A tryptophan, set in a helix among small residues and leucines, was the most distinctive feature of this site on a hypothetical protein from Halarchaeum (the sequence may be just one domain). A script made changes to an 83-residue minibinder against it, applying each step to the best design so far, the current lead. All structures and binding effects here were predicted, and none was measured.

Target sequence: MTSIFKGEREAGGVTATVEAFESALAAFPGSEAERAAVARLAADLAVSGRYEADTGRELTPAEVVEHLDDAPDERVVSRWNWWVGSLDLAHGGYAEFVVRRWRE

Starting binder: SKKELRELYEELREERREFLEEVRKIYEPVEEAKDIAEELEDEELYEEAEELKEKIMSILRPPVSEKMKIFDRRISFVKKLMQ

This is the structural model for those sequences.
Amino acid sequence: MTSIFKGEREAGGVTATVEAFESALAAFPGSEAERAAVARLAADLAVSGRYEADTGRELTPAEVVEHLDDAPDERVVSRWNWWVGSLDLAHGGYAEFVVRRWRE
Amino acid sequence: SKKELRELYEELREERREFLEEVRKIYEPVEEAKDIAEELEDEELYEEAEELKEKIMSILRPPVSEKMKIFDRRISFVKKLMQ
């Protein structure tokens, strides 16, 4: 695990994760800029390990889509902020993953 | 059956959503105070509202986190059965 595969674990995993999250977020209404912003934060959250520590579940694109589908909002940014806000209320430490001023 | 599992899955998600809405209602006055502070450009009021929010969260987070973990485990279990 100290060769190309190790490097991919640290850096490539984050890059590939951003693209995977962005692709999955096409399921929801929103601009490409909105999806890119959410995808970056989702990848950051996944790398942080916080979600798995709090819930026992990996933060995968499928996991994100399922939870955002649960949101009462229509647009991808609003759905993300609803869910991350819920995580923050339940566990704490998720405020940094909110997309600020999404309603504007 | 697969249909019954799907219905249970959706019911558990709705219950979790309703619980979170109850938690959010506790914070609504604080969030409203922050909105008013921003409109008034009153940084001190804003900071005081944030401090209150953190105090409430420190009290509520342990029981809220525990109940959310129970919801998540049940939903995950049902989801696995649907696969």

Initially, the binder's first helix presented Arg13, Arg16 and Arg17 to the target's Asp70, Arg24 to Trp82 and Ser86, and Val23 and Tyr27 to Leu89. Its second helix lay against the target from Asp88 to Gly92, and also reached the target's Arg57 and Glu66.

## Step 1: positions 21 and 61

E21K with R61Y was expected to weaken the complex. The binder's Glu21 had only grazed the target's Trp82, while its Arg61 had rested against His91 and Gly92. The variant had no reliable pose, so neither change could be singled out.

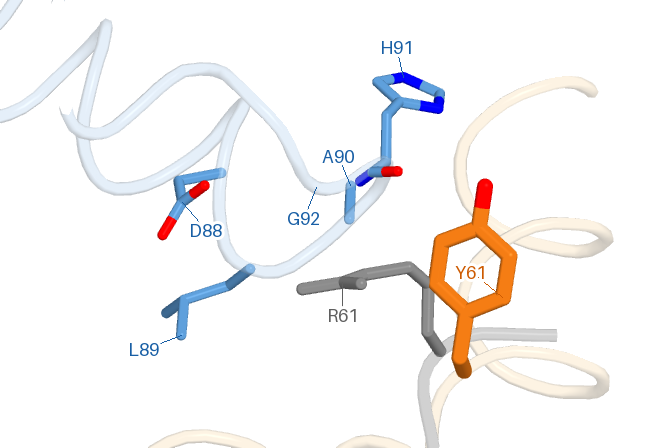
R61Y, overlaid on the earlier pose near the target's His91 and Gly92, with the old side chain gray, the new one orange and target residues blue. Dashes in these pictures mark polar contacts in a single prediction; the text follows the consensus of the predictions, so the two can differ.

## Step 2: positions 17, 20, 24 and 79

There was reason to expect that R17M, L20F, R24Y and K79L together made binding much weaker. They removed the binder's salt bridges from Arg17 to the target's Asp70 and from Lys79 to Glu66, and altered both residues touching Ser86. Losing positive charge opposite acidic residues may have hurt, but no dependable pose emerged.

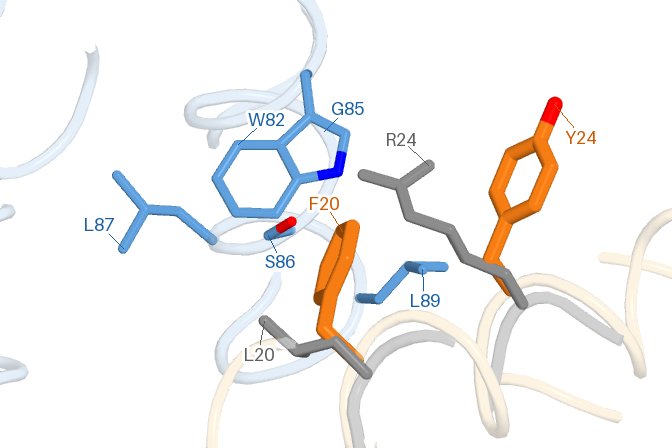
R24Y and L20F, overlaid on the earlier pose beside the target's Trp82 and Ser86.

## Step 3: positions 16 and 68

R16F with M68R made for a worse binder in the predictions. The binder's Arg16 had paired with the target's Asp70, and its Met68 had leaned on Ala90. Removing a charge from an ion pair and adding one to a nonpolar contact were both plausible costs, though the new pose was uncertain.

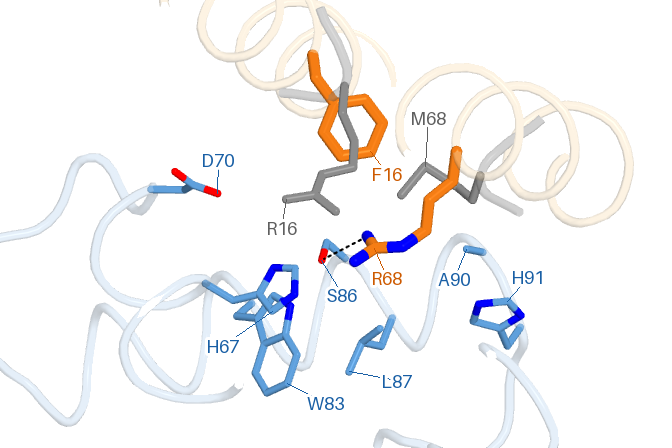
M68R and R16F, with the target's Asp70, Leu87 and Ala90.

## Step 4: positions 16, 17, 64 and 79

R16N, R17M, V64Q and K79N were worth a look, because together they severely impaired predicted binding. Neutral side chains could not replace the binder's salt bridges to the target's Asp70 and Glu66, and glutamine put a polar group where Val64 had met Ala90. The variant could not be placed reliably.

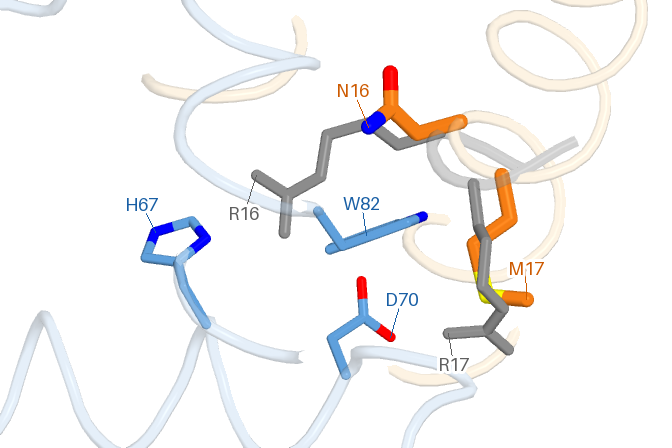
R16N and R17M, overlaid on the earlier pose near the target's His67, Asp70 and Trp82.

## Step 5: position 79

Swapped into the current lead, K79R hardly altered predicted binding, and it was not kept. Arginine preserved the salt bridge to the target's Glu66, but sat near the like-charged Arg57 of the target. The binder's Val23 also lost touch with Leu89. Either positive side chain apparently served here.

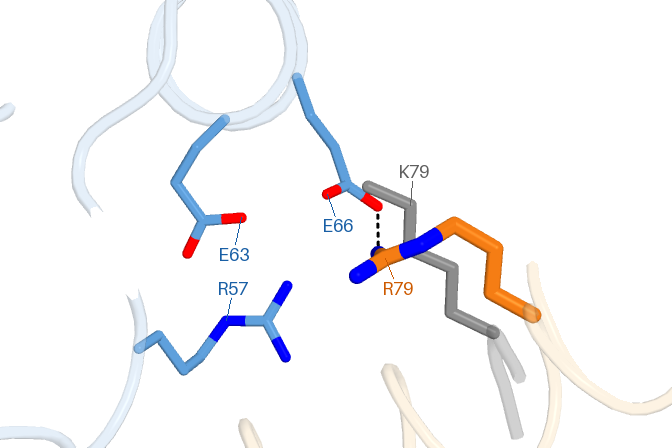
K79R, with the target's Arg57, Glu63 and Glu66.

## Step 6: position 65

S65A was expected to leave the complex about as strong as before, and the current lead stayed. The binder traded a hydrogen bond to the target's His91 for a nonpolar contact with Ala90, with some contacts gained and others lost elsewhere. That hydrogen bond seemed dispensable.

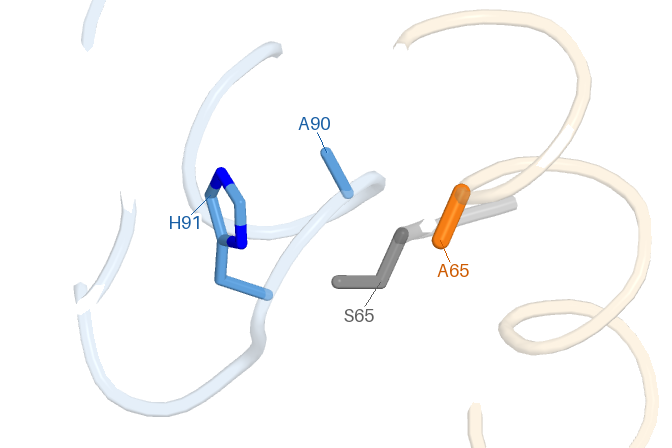
S65A, beside the target's Ala90 and His91.

## Step 7: positions 13, 17, 24 and 76

For R13E, R17H, R24N and S76T, there was reason to expect far weaker binding. The binder lost arginines that had paired with the target's Asp70, and one became a potentially repulsive glutamate. Its contacts with Trp82 and the target's Arg57 were also at stake, but without a trustworthy pose the causes remained unresolved.

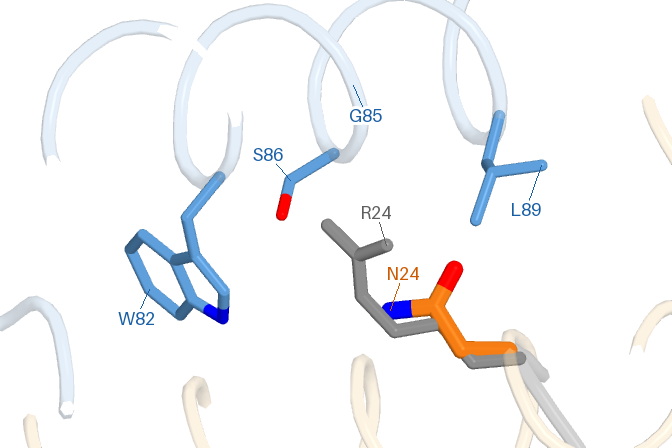
R24N, overlaid on the earlier pose near the target's Trp82 and Ser86.

## Step 8: positions 20, 24, 64 and 69

Against the target, L20A, R24D, V64K and K69Y made for a much worse predicted binder. Shorter side chains at binder positions 20 and 24 probably covered less of the target's Trp82 and Ser86, while Lys64 brought a charge to Ala90. The binder's Lys69 had been peripheral. No convincing pose was found.

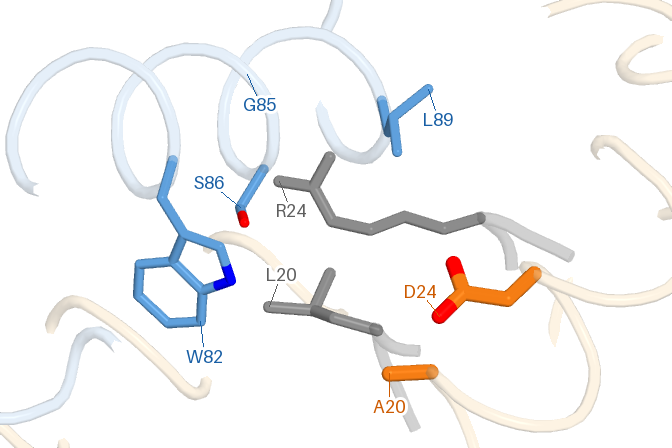
R24D and L20A, overlaid on the earlier pose by the target's Trp82, Gly85 and Ser86.

## Step 9: position 65

S65K was worth a look, because it scarcely moved predicted binding; it was not carried forward. Lysine gave up the hydrogen bond to the target's His91 and merely brushed that residue and Ala90. As with alanine, the binder seemed to manage without the serine hydroxyl.

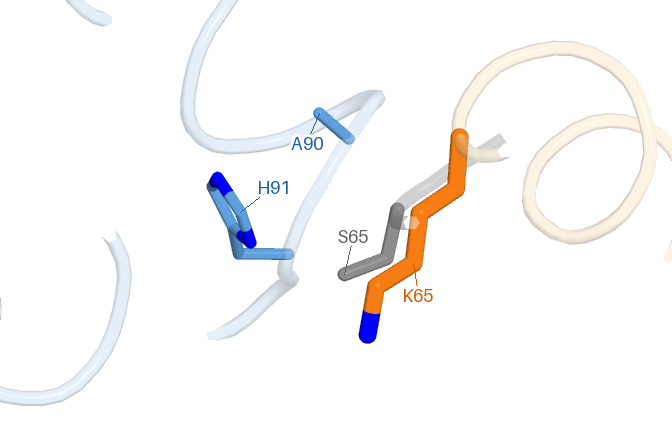
S65K, beside the target's Ala90 and His91.

## Step 10: positions 21 and 61

Swapped into the current lead, E21I and R61G boosted predicted binding, and both were kept. The binder's Ile21 settled against the target's Pro72, a nonpolar ring suited to a branched hydrocarbon. Gly61 gave up the arginine's contacts with His91 and Gly92, perhaps letting the helices reseat.

Elsewhere, the binder's Leu20 reached the target's Trp82, its Arg24 exchanged hydrogen bonds for a salt bridge with Asp73, and its Arg17 lost the salt bridge with Asp70. The gain belonged to the pair of changes.

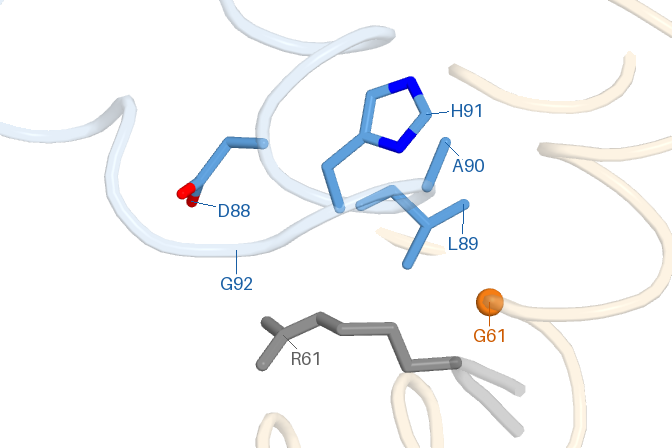
R61G, with the target's Leu89, Ala90, His91 and Gly92.

## Step 11: positions 17 and 65

R17G with S65Y was expected to weaken the complex greatly. The binder's Arg17 had still lain against the target's Asp70 and hydrogen-bonded to its backbone. Glycine removed that side chain and tends to destabilize helices, while tyrosine may have crowded Ala90 and His91. The pose was too uncertain to tell.

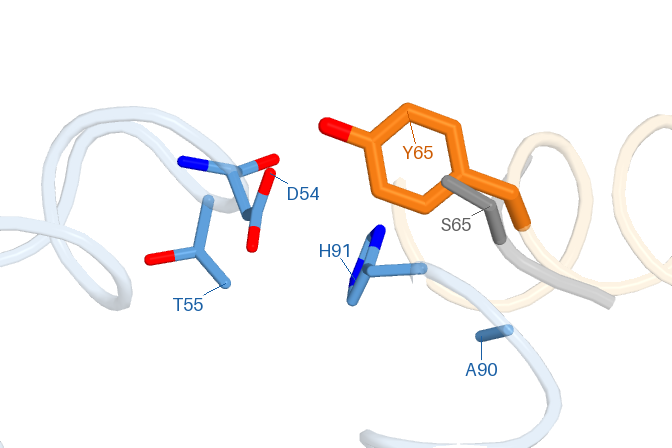
S65Y, overlaid on the earlier pose near the target's Ala90 and His91.

## Step 12: positions 21 and 25

There was reason to expect that I21E with K25E made binding weaker. Restoring glutamate at binder position 21 lost the contact with the target's Pro72, and the binder's Arg17 came away from Asp70. Position 25 made no lasting contact either way. This supported a role for Ile21, although added negative charge facing an acidic target could also have mattered.

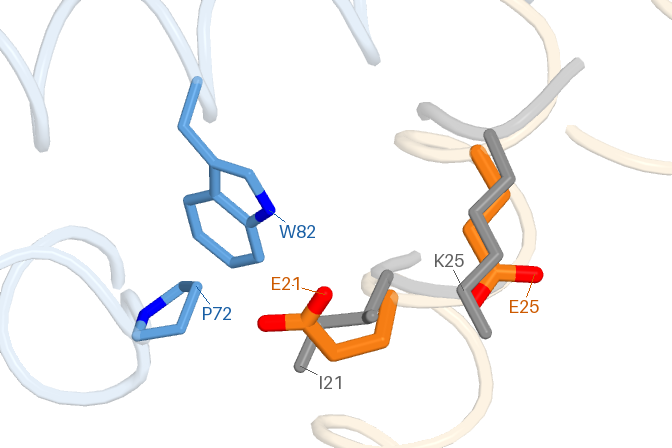
I21E and K25E, with the target's Pro72 and Trp82.

## Step 13: positions 23, 24, 51 and 57

V23N, R24Y, E51K and M57R made for a far worse binder in the modelling, with no credible pose. The binder's Val23 and Met57 had both touched the target's Leu89, Arg24 had engaged Asp73 and Trp82, and Glu51 had no consistent partner. A polar asparagine against leucine was one possible cost, but it was not tested alone.

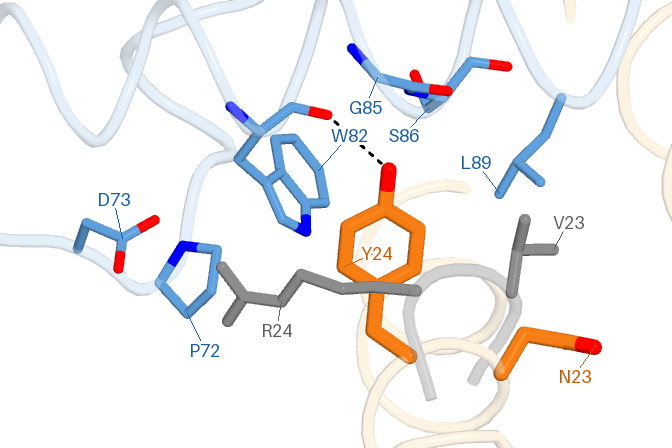
R24Y and V23N, with the target's Asp73, Trp82 and Leu89.

## Step 14: positions 20 and 53

L20M with K53M was worth a look, because it sharply impaired predicted binding. The binder's Met20 kept the contact with the target's Trp82 and added Ser86. Met53, however, had no regular partner, whereas Lys53 had formed a salt bridge with Asp88. That lost ion pair was the likelier cause.

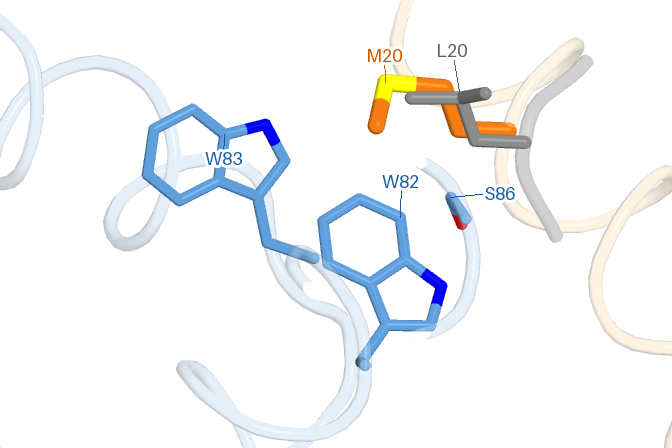
L20M, with the target's Trp82, Trp83 and Ser86.

## Step 15: positions 27 and 57

Swapped into the current lead, Y27H and M57R improved predicted binding, and both were carried forward. The binder's His27 kept the tyrosine's contacts with the target's Gly85 and Leu89. The binder's new Arg57 left Leu89 for a salt bridge with Asp88, a hydrogen bond to its backbone and a contact with Gly92.

Extra positive charge by that aspartate plausibly helped, though neither change was isolated. M57R had also appeared in step 13, so its effect evidently depended on its company or was masked there.

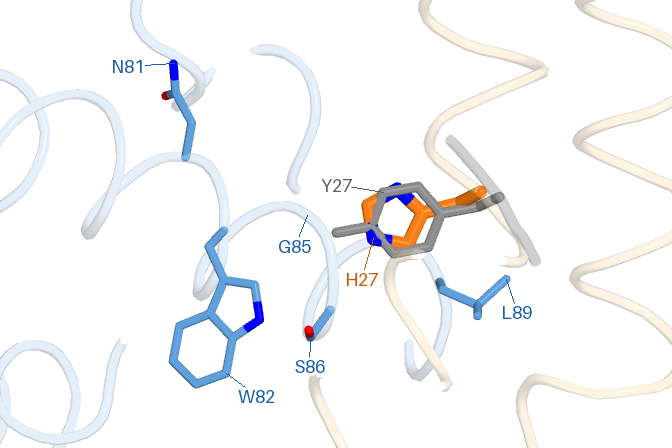
Y27H, with the target's Gly85 and Leu89.

## Step 16: position 53

K53R was expected to weaken the complex substantially. Despite keeping the charge, the binder's Arg53 did not hold the salt bridge to the target's Asp88. Other contacts went too, including the hydrogen bond from the binder's Arg57 to the Asp88 backbone. Together with step 14, this suggested that lysine's particular reach and shape mattered.

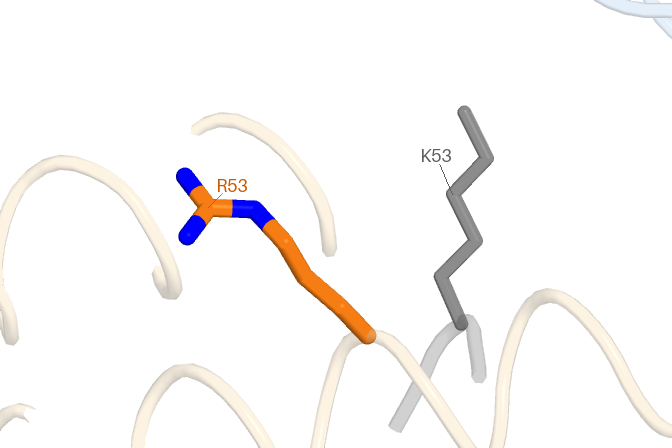
K53R, with the old binder overlaid on the new pose and no target residue near enough to draw.

## Step 17: position 24

There was reason to expect that R24Y alone made binding stronger, and it joined the current lead. The binder gave up its salt bridge with the target's Asp73, but the tyrosine lay against Trp82 and Gly85. Glycine's lack of a side chain likely left room for a flat ring beside the tryptophan. The binder's His27 also gained a hydrogen bond to the Gly85 backbone, while salt bridges to Asp69 and Glu66 lapsed.

The same change had been part of steps 2 and 13, where its companions or the earlier background presumably hid its value.

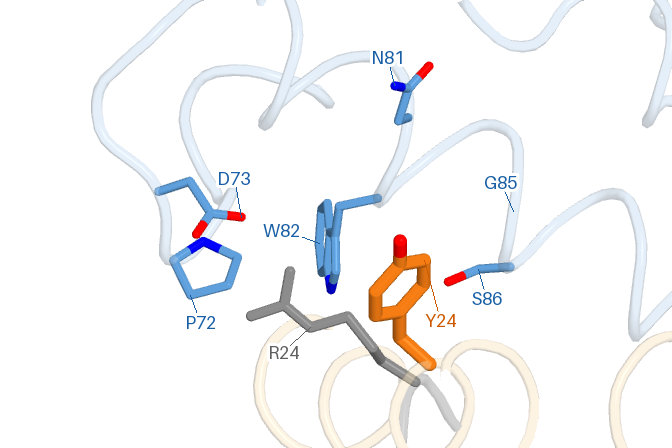
R24Y, with the target's Asp73, Trp82 and Gly85.

## Step 18: positions 31, 35, 65 and 76

E31L, D35L, S65A and S76D made for a better predicted binder, and all were kept. The binder's Glu31 and Asp35 had both paired with the target's Arg100, but Glu31 had also sat near the like-charged Asp88. Leu31 instead touched Ala95, and Leu35 touched Val98 and Arg100. The binder's Asp76 turned a hydrogen bond with the target's Arg57 into a salt bridge, and Ala65 stayed on Ala90.

Less repulsion, more nonpolar contact and the new ion pair could all have contributed. S65A alone had made little difference in step 6.

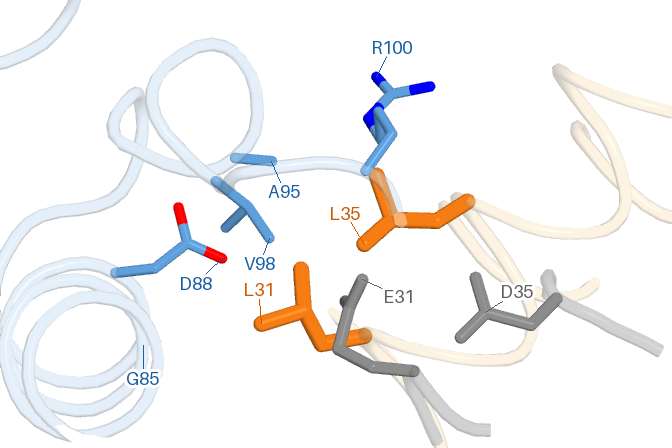
E31L and D35L, with the target's Asp88, Ala95, Val98 and Arg100.

## Step 19: positions 13, 17, 21 and 61

R13I, R17Y, I21V and G61H were worth a look, because they badly impaired predicted binding. The binder lost the arginines that held the target's Asp69 and Asp70, shortened the side chain on Pro72 and Trp82, and regained bulk near Leu89 and Ala90. With no reliable pose, their shares could not be separated.

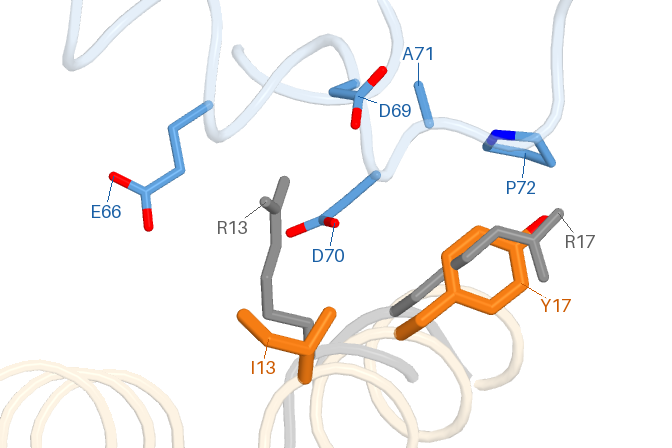
R17Y and R13I, with the target's Glu66, Asp69 and Asp70.

## What the target wanted

The best design came from step 18 and carried E21I, R24Y, Y27H, E31L, D35L, M57R, R61G, S65A and S76D. It was predicted to bind far better than the start, with a confidently modelled interface.

Final binder: SKKELRELYEELREERREFLIEVYKIHEPVLEAKLIAEELEDEELYEEAEELKEKIRSILGPPVAEKMKIFDRRIDFVKKLMQ

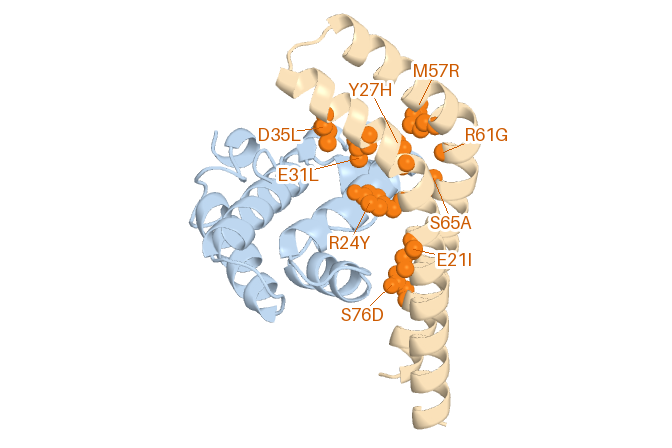
The final complex, with the target pale blue, the binder pale orange and side chains differing from the start as orange spheres.

The predictions favored a largely nonpolar center. The binder's Leu20, Ile21 and aromatic Tyr24 surrounded the target's Trp82, Val23 and His27 covered Leu89, and Val64, Ala65 and Met68 met Ala90 and Leu87. Leucines at binder positions 31 and 35 extended the interface to the target's Ala95 and Val98.

Around that center, they favored matched charges: arginines at binder positions 13, 16 and 17 for the target's Asp69 and Asp70, lysine or arginine at 79 for Glu66, and specifically lysine at 53 for Asp88. The binder's Asp72 and Asp76 faced the target's Arg57, and its Glu38 faced Arg100. The binder's own Arg57 was not among the final model's contacts, leaving its role uncertain.

The predictions argued against replacing Lys53, stripping the arginine cluster, putting charge at binder positions 21, 64 or 68, and placing aromatic rings at 61 or 65. Only the first warning rested on a single change, and as R24Y showed, a useful residue could hide in a poor combination.